# Designing a nanobody against stress response protein NhaX

The target was stress response protein NhaX from Nitrososphaeria, possibly a single domain of it.

Target sequence: MIKNILVTDDGTEVSNRAFEVASEIAKPCDAHVTLLYVVDLIEDPNTMIFGNNKDLIEKAKLMNLKTSKENQWIKKVQQNINKLNQQNITSESICLTGNAAEKILEYASTKKVDMIVKGSSNRLKGISKIKALGSVTRKVSELADCPVLIVH

Starting nanobody, numbered sequentially along the chain: QVQLVESGGGLVQPGGSLRLSCAASGSIVGKKVMGWYRQAPGKQRELVAHILPSGSTDYADSVKGRFTISRDNAKNTVYLQMNSLKPEDTAVYYCNETIRITIDGTPRLLENGNSWGQGTQVTVSS

Predicted structure:
């Protein structure tokens, strides 16, 4: 029985389609929808804090960046919450900081989520430019212990 | 657009009690997260209490044990019972629908795009 659906957001257009697909599933199932966003602050190893506290200015910049990403997500998620409310779909919205695949998998397992709905991040690989799943999507689809719906 | 009308405020001595009411023009009580907010002079508006559609409630630490949020779904009304009032509770009190999000395990309630009512003044002074 699908009663708890986890929808992930990574800021891409395909994530918007994943939200819409999850909404279409949730309504006939009378399911609760969790909207999950993960802030990944590790974007460039050369700019990350390396093991010591004397970079207090850089910690402040990192906190400002985290806050900016959170605020951008809040604007988007309010629109999605309003859409779910109009359909009488109960929801909650969660922002986590850390590695996206790890946080998604940990949340889904700990909260016993019935289904994950995630937009794919496609990458072009090799000379032929064949599309392939990004590392987050591959890890989630391979390691989740619940159904995973990947939306292209 | 849903209209919200707050009432029940007044002047009270420390240790006193008041019961605030919030009448909604639309059928949203019991279907949405409803919250009571307050704004003291020169301060930002803060969430005091909220009630989920399930009936579950939560409170700011500063009022926990003294305030009780409740509702009457048939009257489309939310209440705030305030006991053991302190001078620091002096503020204009508002109700509104809230949007609940969680950031790194910490709940944050956001204003839904509804207009705020005029609020009801609570003054606690000796």
């Amino acid at each position: 029985m699908i009663k708890n659906i986890l929808v992930t957001d990574d800021g891409t257009e395909v994530s918007n389609r994943a939200f819409e697909v999850a909404s279409e599933i949730a309504k006939p199932c009378d399911a609760h929808v969790t909207l999950l966003y993960v802030v990944d602050l590790i974007e460039d190893p050369n700019t990350m804090i390396f093991g010591n506290n004397k970079d207090l200015i850089e910690k402040a910049k990192l906190m400002n960046l985290k806050t900016s990403k959170e605020n951008q997500w809040i604007k988007k998620v309010q629109q999605n919450i309003n859409k779910l409310n109009q359909q009488n779909i109960t929801s909650e919205s969660i922002c986590l900081t850390g590695n996206a695949a790890e946080k998604i998998l940990e949340y889904a397992s700990t909260k016993k989520v019935d289904m994950i709905v995630k937009g794919s991040s496609n990458r072009l690989k090799g000379i032929s430019k064949i599309k392939a799943l990004g590392s987050v999507t591959r890890k989630v689809s391979e390691l989740a212990d619940c159904p995973v719906l990947i939306v292209h | 657009q849903v209209q919200l009308v707050e009432s029940g405020g007044g002047l009270v001595q420390p240790g006193g009690s008041l019961r605030l009411s919030c009448a909604a023009s639309g059928s949203i009580v019991g279907k949405k997260v409803m919250g009571w907010y307050r704004q003291a002079p020169g301060k930002q508006r803060e969430l005091v209490a909220h009630i989920l559609p399930s009936g579950s409630t939560d409170y700011a630490d500063s009022v926990k044990g003294r305030f009780t949020i409740s509702r009457d779904n048939a009257k489309n009304t939310v209440y705030l019972q305030m006991n053991s009032l302190k001078p620091e509770d002096t503020a204009v009190y508002y109700c509104n629908e809230t949007i609940r999000i969680t950031i790194d395990g910490t709940p944050r309630l956001l204003e839904n795009g509804n207009s705020w009512g005029q609020g009801t003044q609570v003054t606690v002074s000796s």

All structures and binding outcomes described here came from computation, and none was measured.

## CDR3 along the target's strand and helix

With R100F, I101M and T102S in CDR3, the predicted result was a loss of binding. In the starting design, the binder's Ile101 packed against target Trp73 and Ile74 on a helix and Ser93 on a strand. Binder Thr102 formed backbone hydrogen bonds with target Ser93 and Cys95, while Arg100 only grazed that serine. The variant could not be placed reliably on the target, so no single mutation could be blamed, and the starting design remained the incumbent.

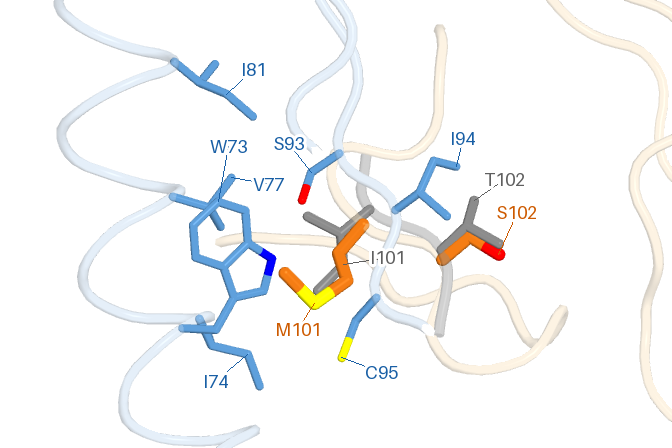
I101M and T102S near target Trp73, Ile74, Ser93 and Cys95, with old side chains in gray, new ones in orange and target residues in blue. In every panel, a dashed line is a polar contact in that particular model; a bond that most other predictions lack is treated as absent in the text.

The binder bearing R100K, L109I and N114D was predicted to engage the target about as tightly as the incumbent. Lys100 kept the positive charge and brushed target Ser93 as arginine had, and binder positions 109 and 114 made no lasting contact before or after. A hydrogen bond appeared between binder Asn112 and target Asn82 without evident benefit, and the mutations were dropped.

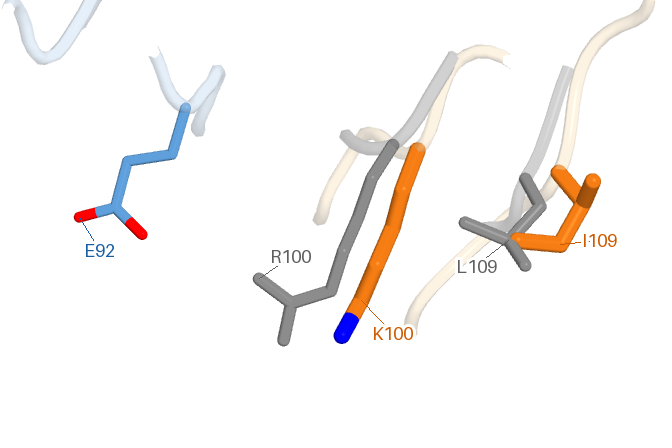
R100K and L109I, shown with target Glu92.

The predicted affinity of the T102I, L109M variant rose above the incumbent's. The binder's Ile102 kept the backbone hydrogen bonds to target Ser93 and Cys95 and added packing against Ile94 between them. Replacing threonine's hydroxyl with hydrocarbon plausibly suited that nonpolar neighbor. Binder Met109, like the leucine before it, had no stable contact, but the variant could not separate the two effects. Both mutations were carried forward.

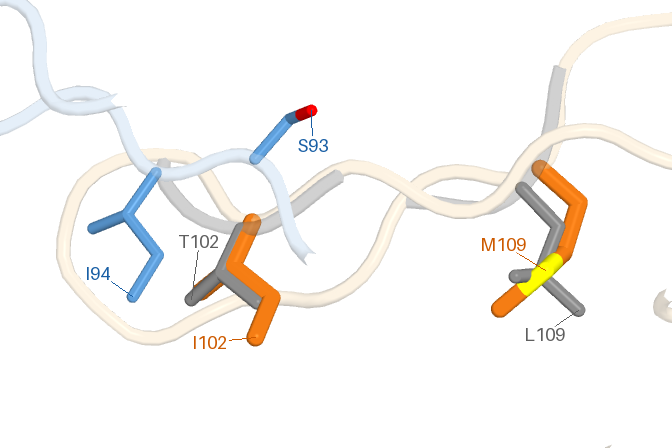
T102I and L109M, shown with target Ser93 and Ile94.

Introducing L110H left predicted binding essentially unchanged. The binder's Leu110 had rested on Gln78 of the target helix, whereas histidine rested on Ile74. Binder Glu111 and Asn112 gained hydrogen bonds to target Gln78 and Asn82, while binder Lys32, Ile101 and Ile103 lost packing on target Asn85, Ser93 and Cys95, respectively. The gains and losses may have canceled, and Leu110 stayed.

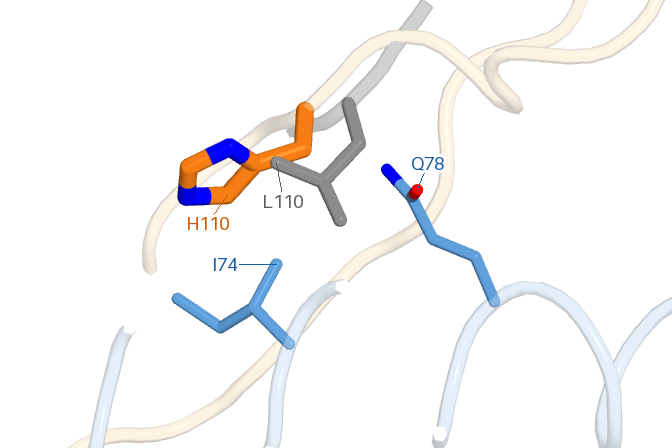
L110H beside target Ile74 and Gln78.

The binder bearing the reversion I102T was expected to hold the target about as tightly as the incumbent. Threonine preserved the backbone pairing but gave up the packing on target Ile94, while binder Lys32 and Glu111 gained hydrogen bonds to target Asn85 and Gln78. This cautioned against crediting the earlier improvement to the Ile94 contact alone. The incumbent kept Ile102.

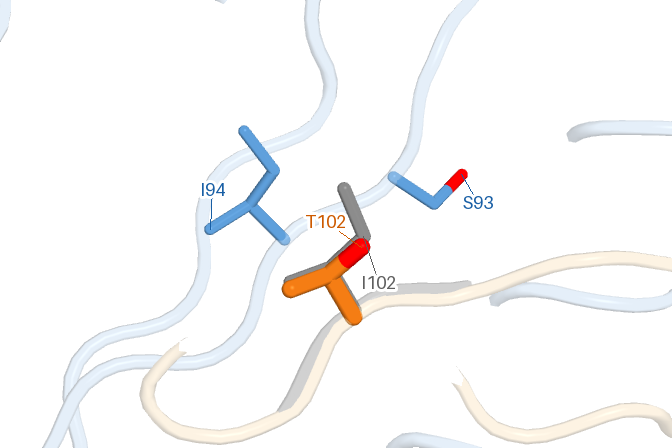
I102T beside target Ser93 and Ile94.

The I99V, R100Q, I102Y variant's computed affinity sank below the incumbent's. The binder's Ile99 had packed on target Gln78, whereas the shorter valine touched Ile81, and Gln100 lost arginine's faint contact with target Ser93. Binder Tyr102 maintained the backbone pairing but did not pack on target Ile94, suggesting that a ring fitted there less well. Any of the three could have contributed, and despite a new hydrogen bond from binder Lys32 to target Asn85, the variant was set aside.

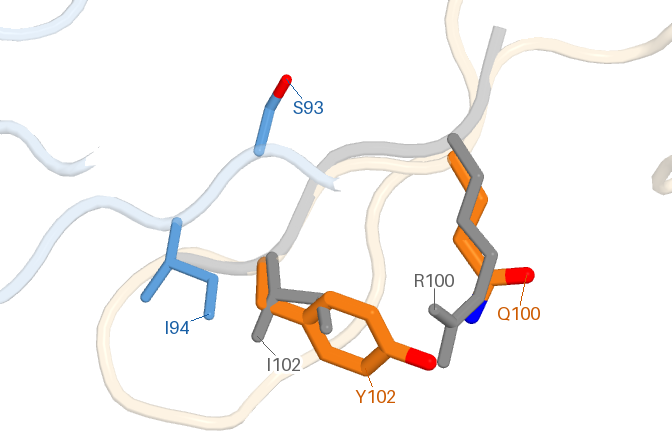
I102Y and R100Q, shown with target Ser93 and Ile94.

Taking on E97L, I101Q and I102W brought a large predicted loss of binding. No trustworthy complex emerged, leaving only the old contacts to reason from. Leucine could not reproduce the hydrogen bond from binder Glu97 to target Asn85. Glutamine put a polar amide where binder Ile101 had met target Trp73 and Ile74, and tryptophan added considerable bulk beside target Ile94. Each was a plausible liability, and none was kept.

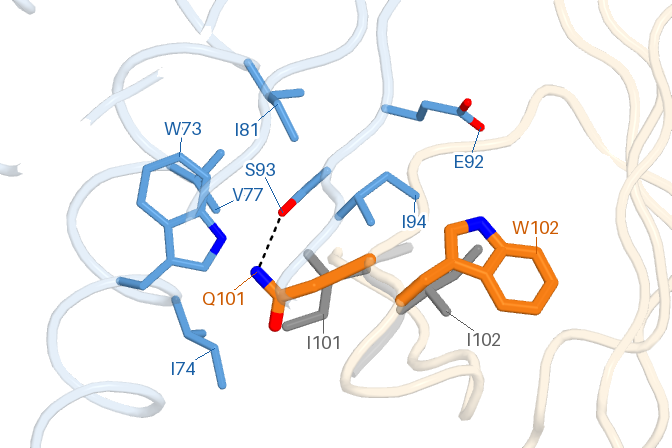
I101Q and I102W near target Trp73, Ile74, Ser93 and Ile94.

## CDR1 and the strand-pairing segment of CDR3

The binder bearing I28D, I102M and D104T was predicted to engage the target more tightly than the incumbent. In CDR1, Ile28 had made no consistent contact, whereas Asp28 lightly touched target Asn88. Nearby, binder Lys31 gained a salt bridge to target Asp30 and packing on Asn88 and Thr90, all loop residues. In CDR3, Met102 preserved the backbone pairing and the contact with target Ile94.

The binder's Asp104 had formed a salt bridge with target Lys66 and hydrogen bonds with Thr97, but it also sat near the like charge of target Glu70. Neutral Thr104 shed all of these and kept only the backbone bond to target Cys95. Relief of repulsion, better CDR1 contact or both may have outweighed the lost bonds. All three mutations entered the incumbent.

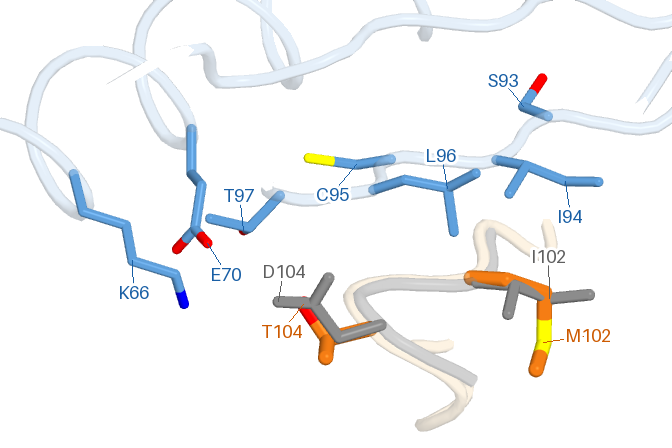
D104T and I102M near target Lys66, Glu70, Ile94, Cys95 and Thr97.

The I101M variant's predicted affinity fell far below the incumbent's. The binder's Met101 still reached target Trp73, Ile74 and Ser93 and even added Val77, but binder Ile103 lost its packing on target Trp73. Because this mutation came alone, it showed that hydrophobicity was not enough here. The compact, branched isoleucine probably fitted between helix and strand in a way that longer, more flexible methionine could not. Ile101 was retained.

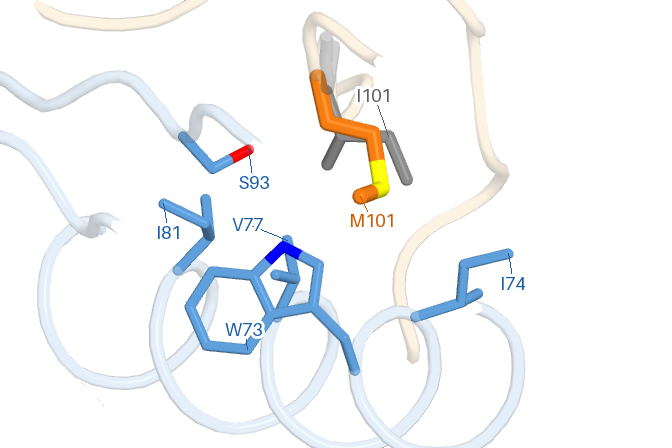
I101M among target Trp73, Ile74, Val77, Ile81 and Ser93.

With M102I alone, the modelled result was an improvement in binding. Both side chains packed on target Ile94 and allowed backbone pairing with Ser93 and Cys95, so the local contacts did not explain the difference. Elsewhere, Pro53 in the binder's CDR2 gained packing on target Thr90. Residues branched at the beta carbon favor an extended backbone, which could explain both why isoleucine beat methionine and why threonine had earlier matched isoleucine. Ile102 was carried forward, and the earlier gain now seemed more likely to have come from I28D, D104T or both.

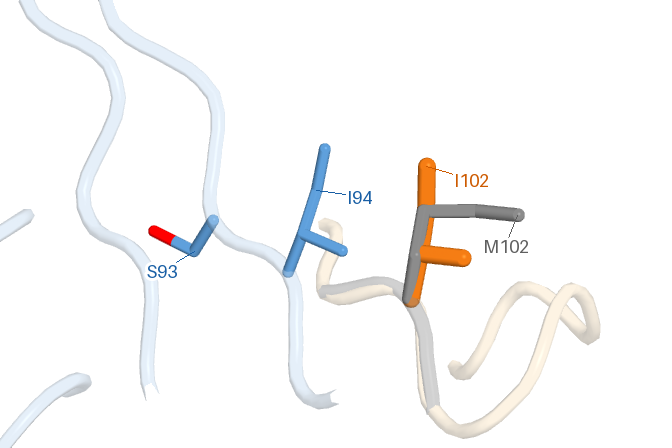
M102I beside target Ser93 and Ile94.

The binder bearing D28E, R100V and T104S was predicted to engage the target far less tightly than the incumbent, and it had no dependable bound structure. In the incumbent, Asp28 packed on target Asn88 and made a backbone hydrogen bond with it, Arg100 skimmed target Ile81 and Ser93, and Thr104 paired with target Cys95. Lengthening the acid could have disturbed CDR1, and serine lacked threonine's branching, but neither effect could be separated from losing the arginine. The incumbent stood.

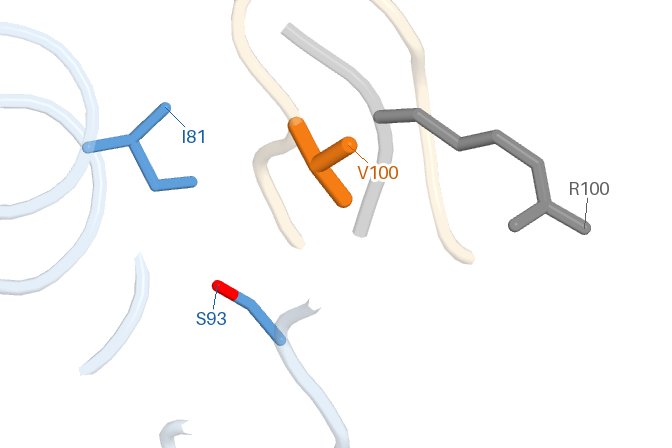
R100V near target Ile81 and Ser93, with the variant laid onto the earlier design's pose.

## The helix face and the neighboring loop

The expected affinity of the I103D, L110W, N112T variant dropped far below the incumbent's, with no reliable placement on the target. The binder's Ile103 had packed against target Trp73, Ile74 and Cys95, a largely nonpolar patch where an aspartate would be costly to bury. Tryptophan also greatly enlarged binder position 110, which had rested on target Gln78, while binder Asn112 had only brushed target Asn82. The aspartate was a natural suspect, though it was not tested alone. All three were discarded.

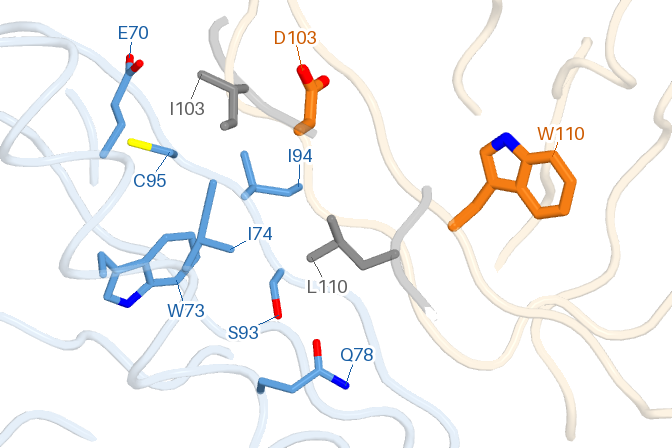
I103D and L110W near target Glu70, Trp73, Ile74, Gln78 and Cys95.

Introducing D28L, K32Q and I103W produced a steep predicted loss of binding and no credible complex. The first two mutations removed charges from CDR1, where Asp28 had met target Asn88 and Lys32 had packed on target Asn85 and hydrogen-bonded to its backbone and to Asn88. Tryptophan kept binder position 103 hydrophobic but may have been too large for the space beside target Trp73 and Ile74. The cause remained unresolved, and the incumbent was unchanged.

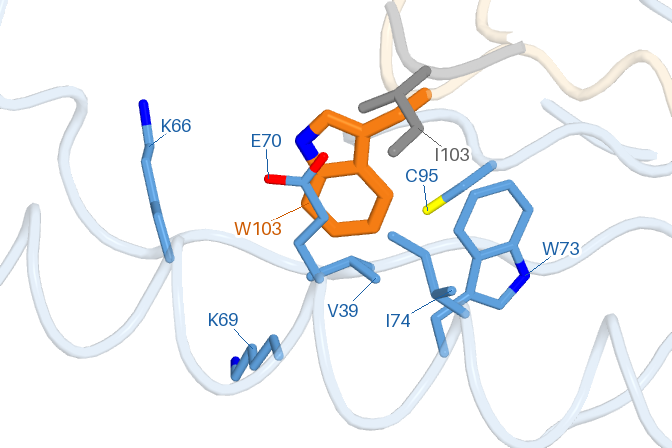
I103W near target Lys66, Glu70, Trp73, Ile74 and Cys95.

## The strand edge and its flanking contacts

The binder bearing I102Y and N112H was computed to hold the target far less tightly than the incumbent, and its position was uncertain. Binder Asn112 had made only marginal contact with target Asn82, whereas Ile102 paired with the target strand and packed on Ile94. That made the tyrosine the likelier cause, without clearing the histidine. Neither was adopted.

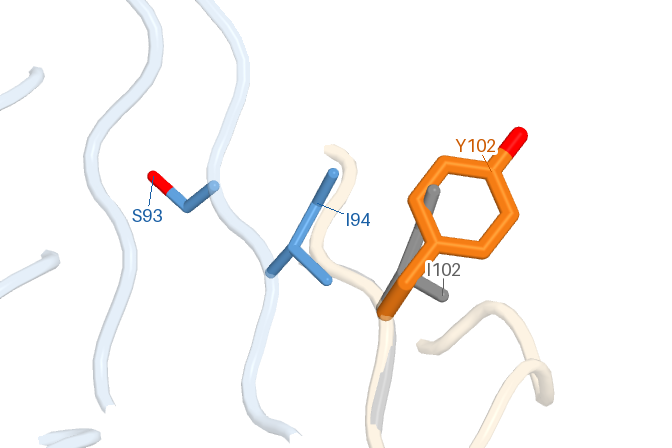
I102Y beside target Ser93 and Ile94.

The K31R, I102F, T104P variant's predicted affinity sank far below the incumbent's, and no convincing complex formed. Arginine kept the charge that binder Lys31 had offered target Asp30 but changed the shape presented to Asn88 and Thr90. Phenylalanine replaced the isoleucine on target Ile94 with a ring. Proline, lacking an amide hydrogen and restricting the backbone, may have disrupted the pairing that binder Thr104 had made with target Cys95. These effects could not be disentangled, and the variant was dropped.

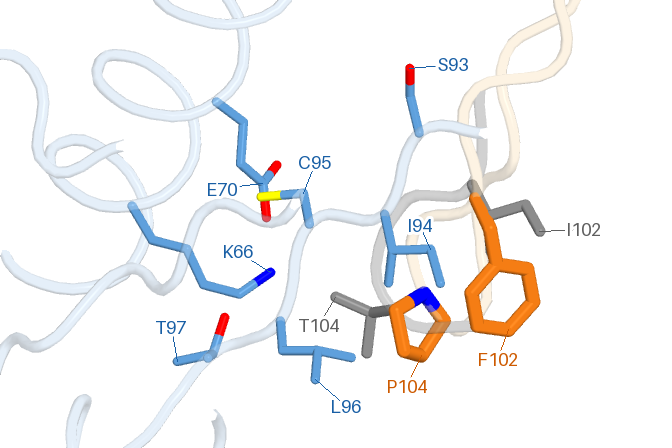
I102F and T104P along target Ser93, Ile94, Cys95 and Thr97.

With D28S and I102Y, the predicted result was a large loss of binding, again without a reliable bound structure. Serine shortened and neutralized the binder residue that had packed on target Asn88, and tyrosine displaced the isoleucine against target Ile94. Every variant with an aromatic residue at binder position 102 had fared worse, which suggested a poor fit, although each carried other mutations too. The incumbent was kept.

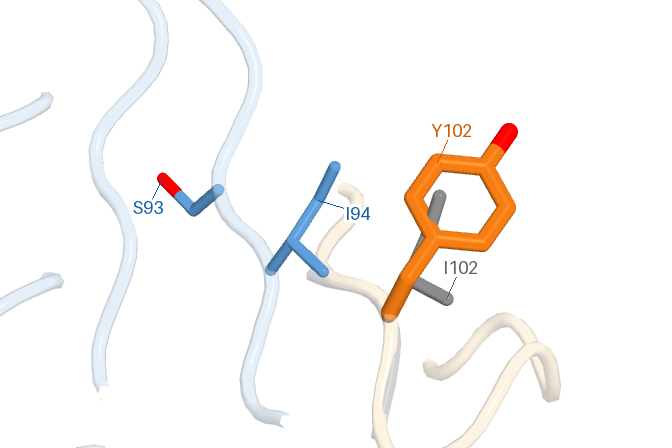
I102Y next to target Ser93 and Ile94.

## What the target asks of a binder

The best design was the one produced by M102I, differing from the start by I28D, T102I, D104T and L109M. It was predicted to bind far better than the starting nanobody, with a confidently modelled interface.

Final sequence: QVQLVESGGGLVQPGGSLRLSCAASGSDVGKKVMGWYRQAPGKQRELVAHILPSGSTDYADSVKGRFTISRDNAKNTVYLQMNSLKPEDTAVYYCNETIRIIITGTPRMLENGNSWGQGTQVTVSS

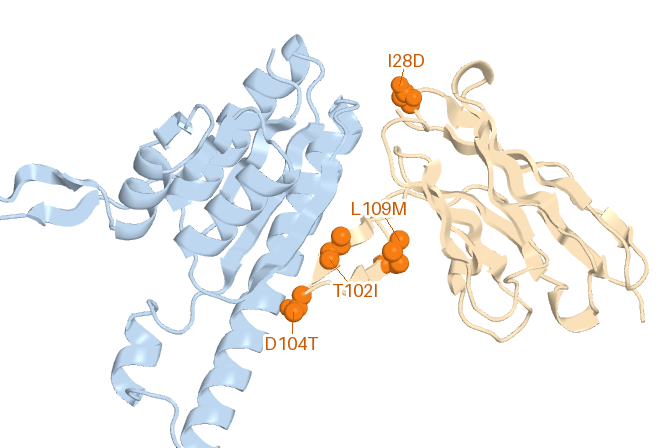
The whole final complex, with the target in pale blue, the binder in pale orange and side chains that differ from the start as orange spheres.

The predictions favored a CDR3 that paired its backbone with target Ser93 and Cys95 through binder positions 102 and 104. A beta-branched residue suited 102, where isoleucine also packed on target Ile94. Neutral threonine served at 104, although its advantage over aspartate was never isolated. Isoleucines at binder positions 101 and 103 covered target Trp73 and Ile74, with the clearest evidence at 101. Binder Ile99 and Leu110 extended the packing toward target Gln78 and Ile81, and histidine was tolerated at 110.

At the target's loops, the favored design used a polar CDR1, with Asp28 against Asn88, Lys31 paired with Asp30, and Lys32 bonded to Asn85 and Asn88. Binder Pro53 rested alongside on target Thr90.

The predictions argued most directly against methionine at binder position 101 and preferred isoleucine to it at 102. More tentatively, since these mutations came in combination, they disfavored aromatics at 102, charge or bulk at 103, proline at 104 and replacing Asp28, Lys31 or Lys32.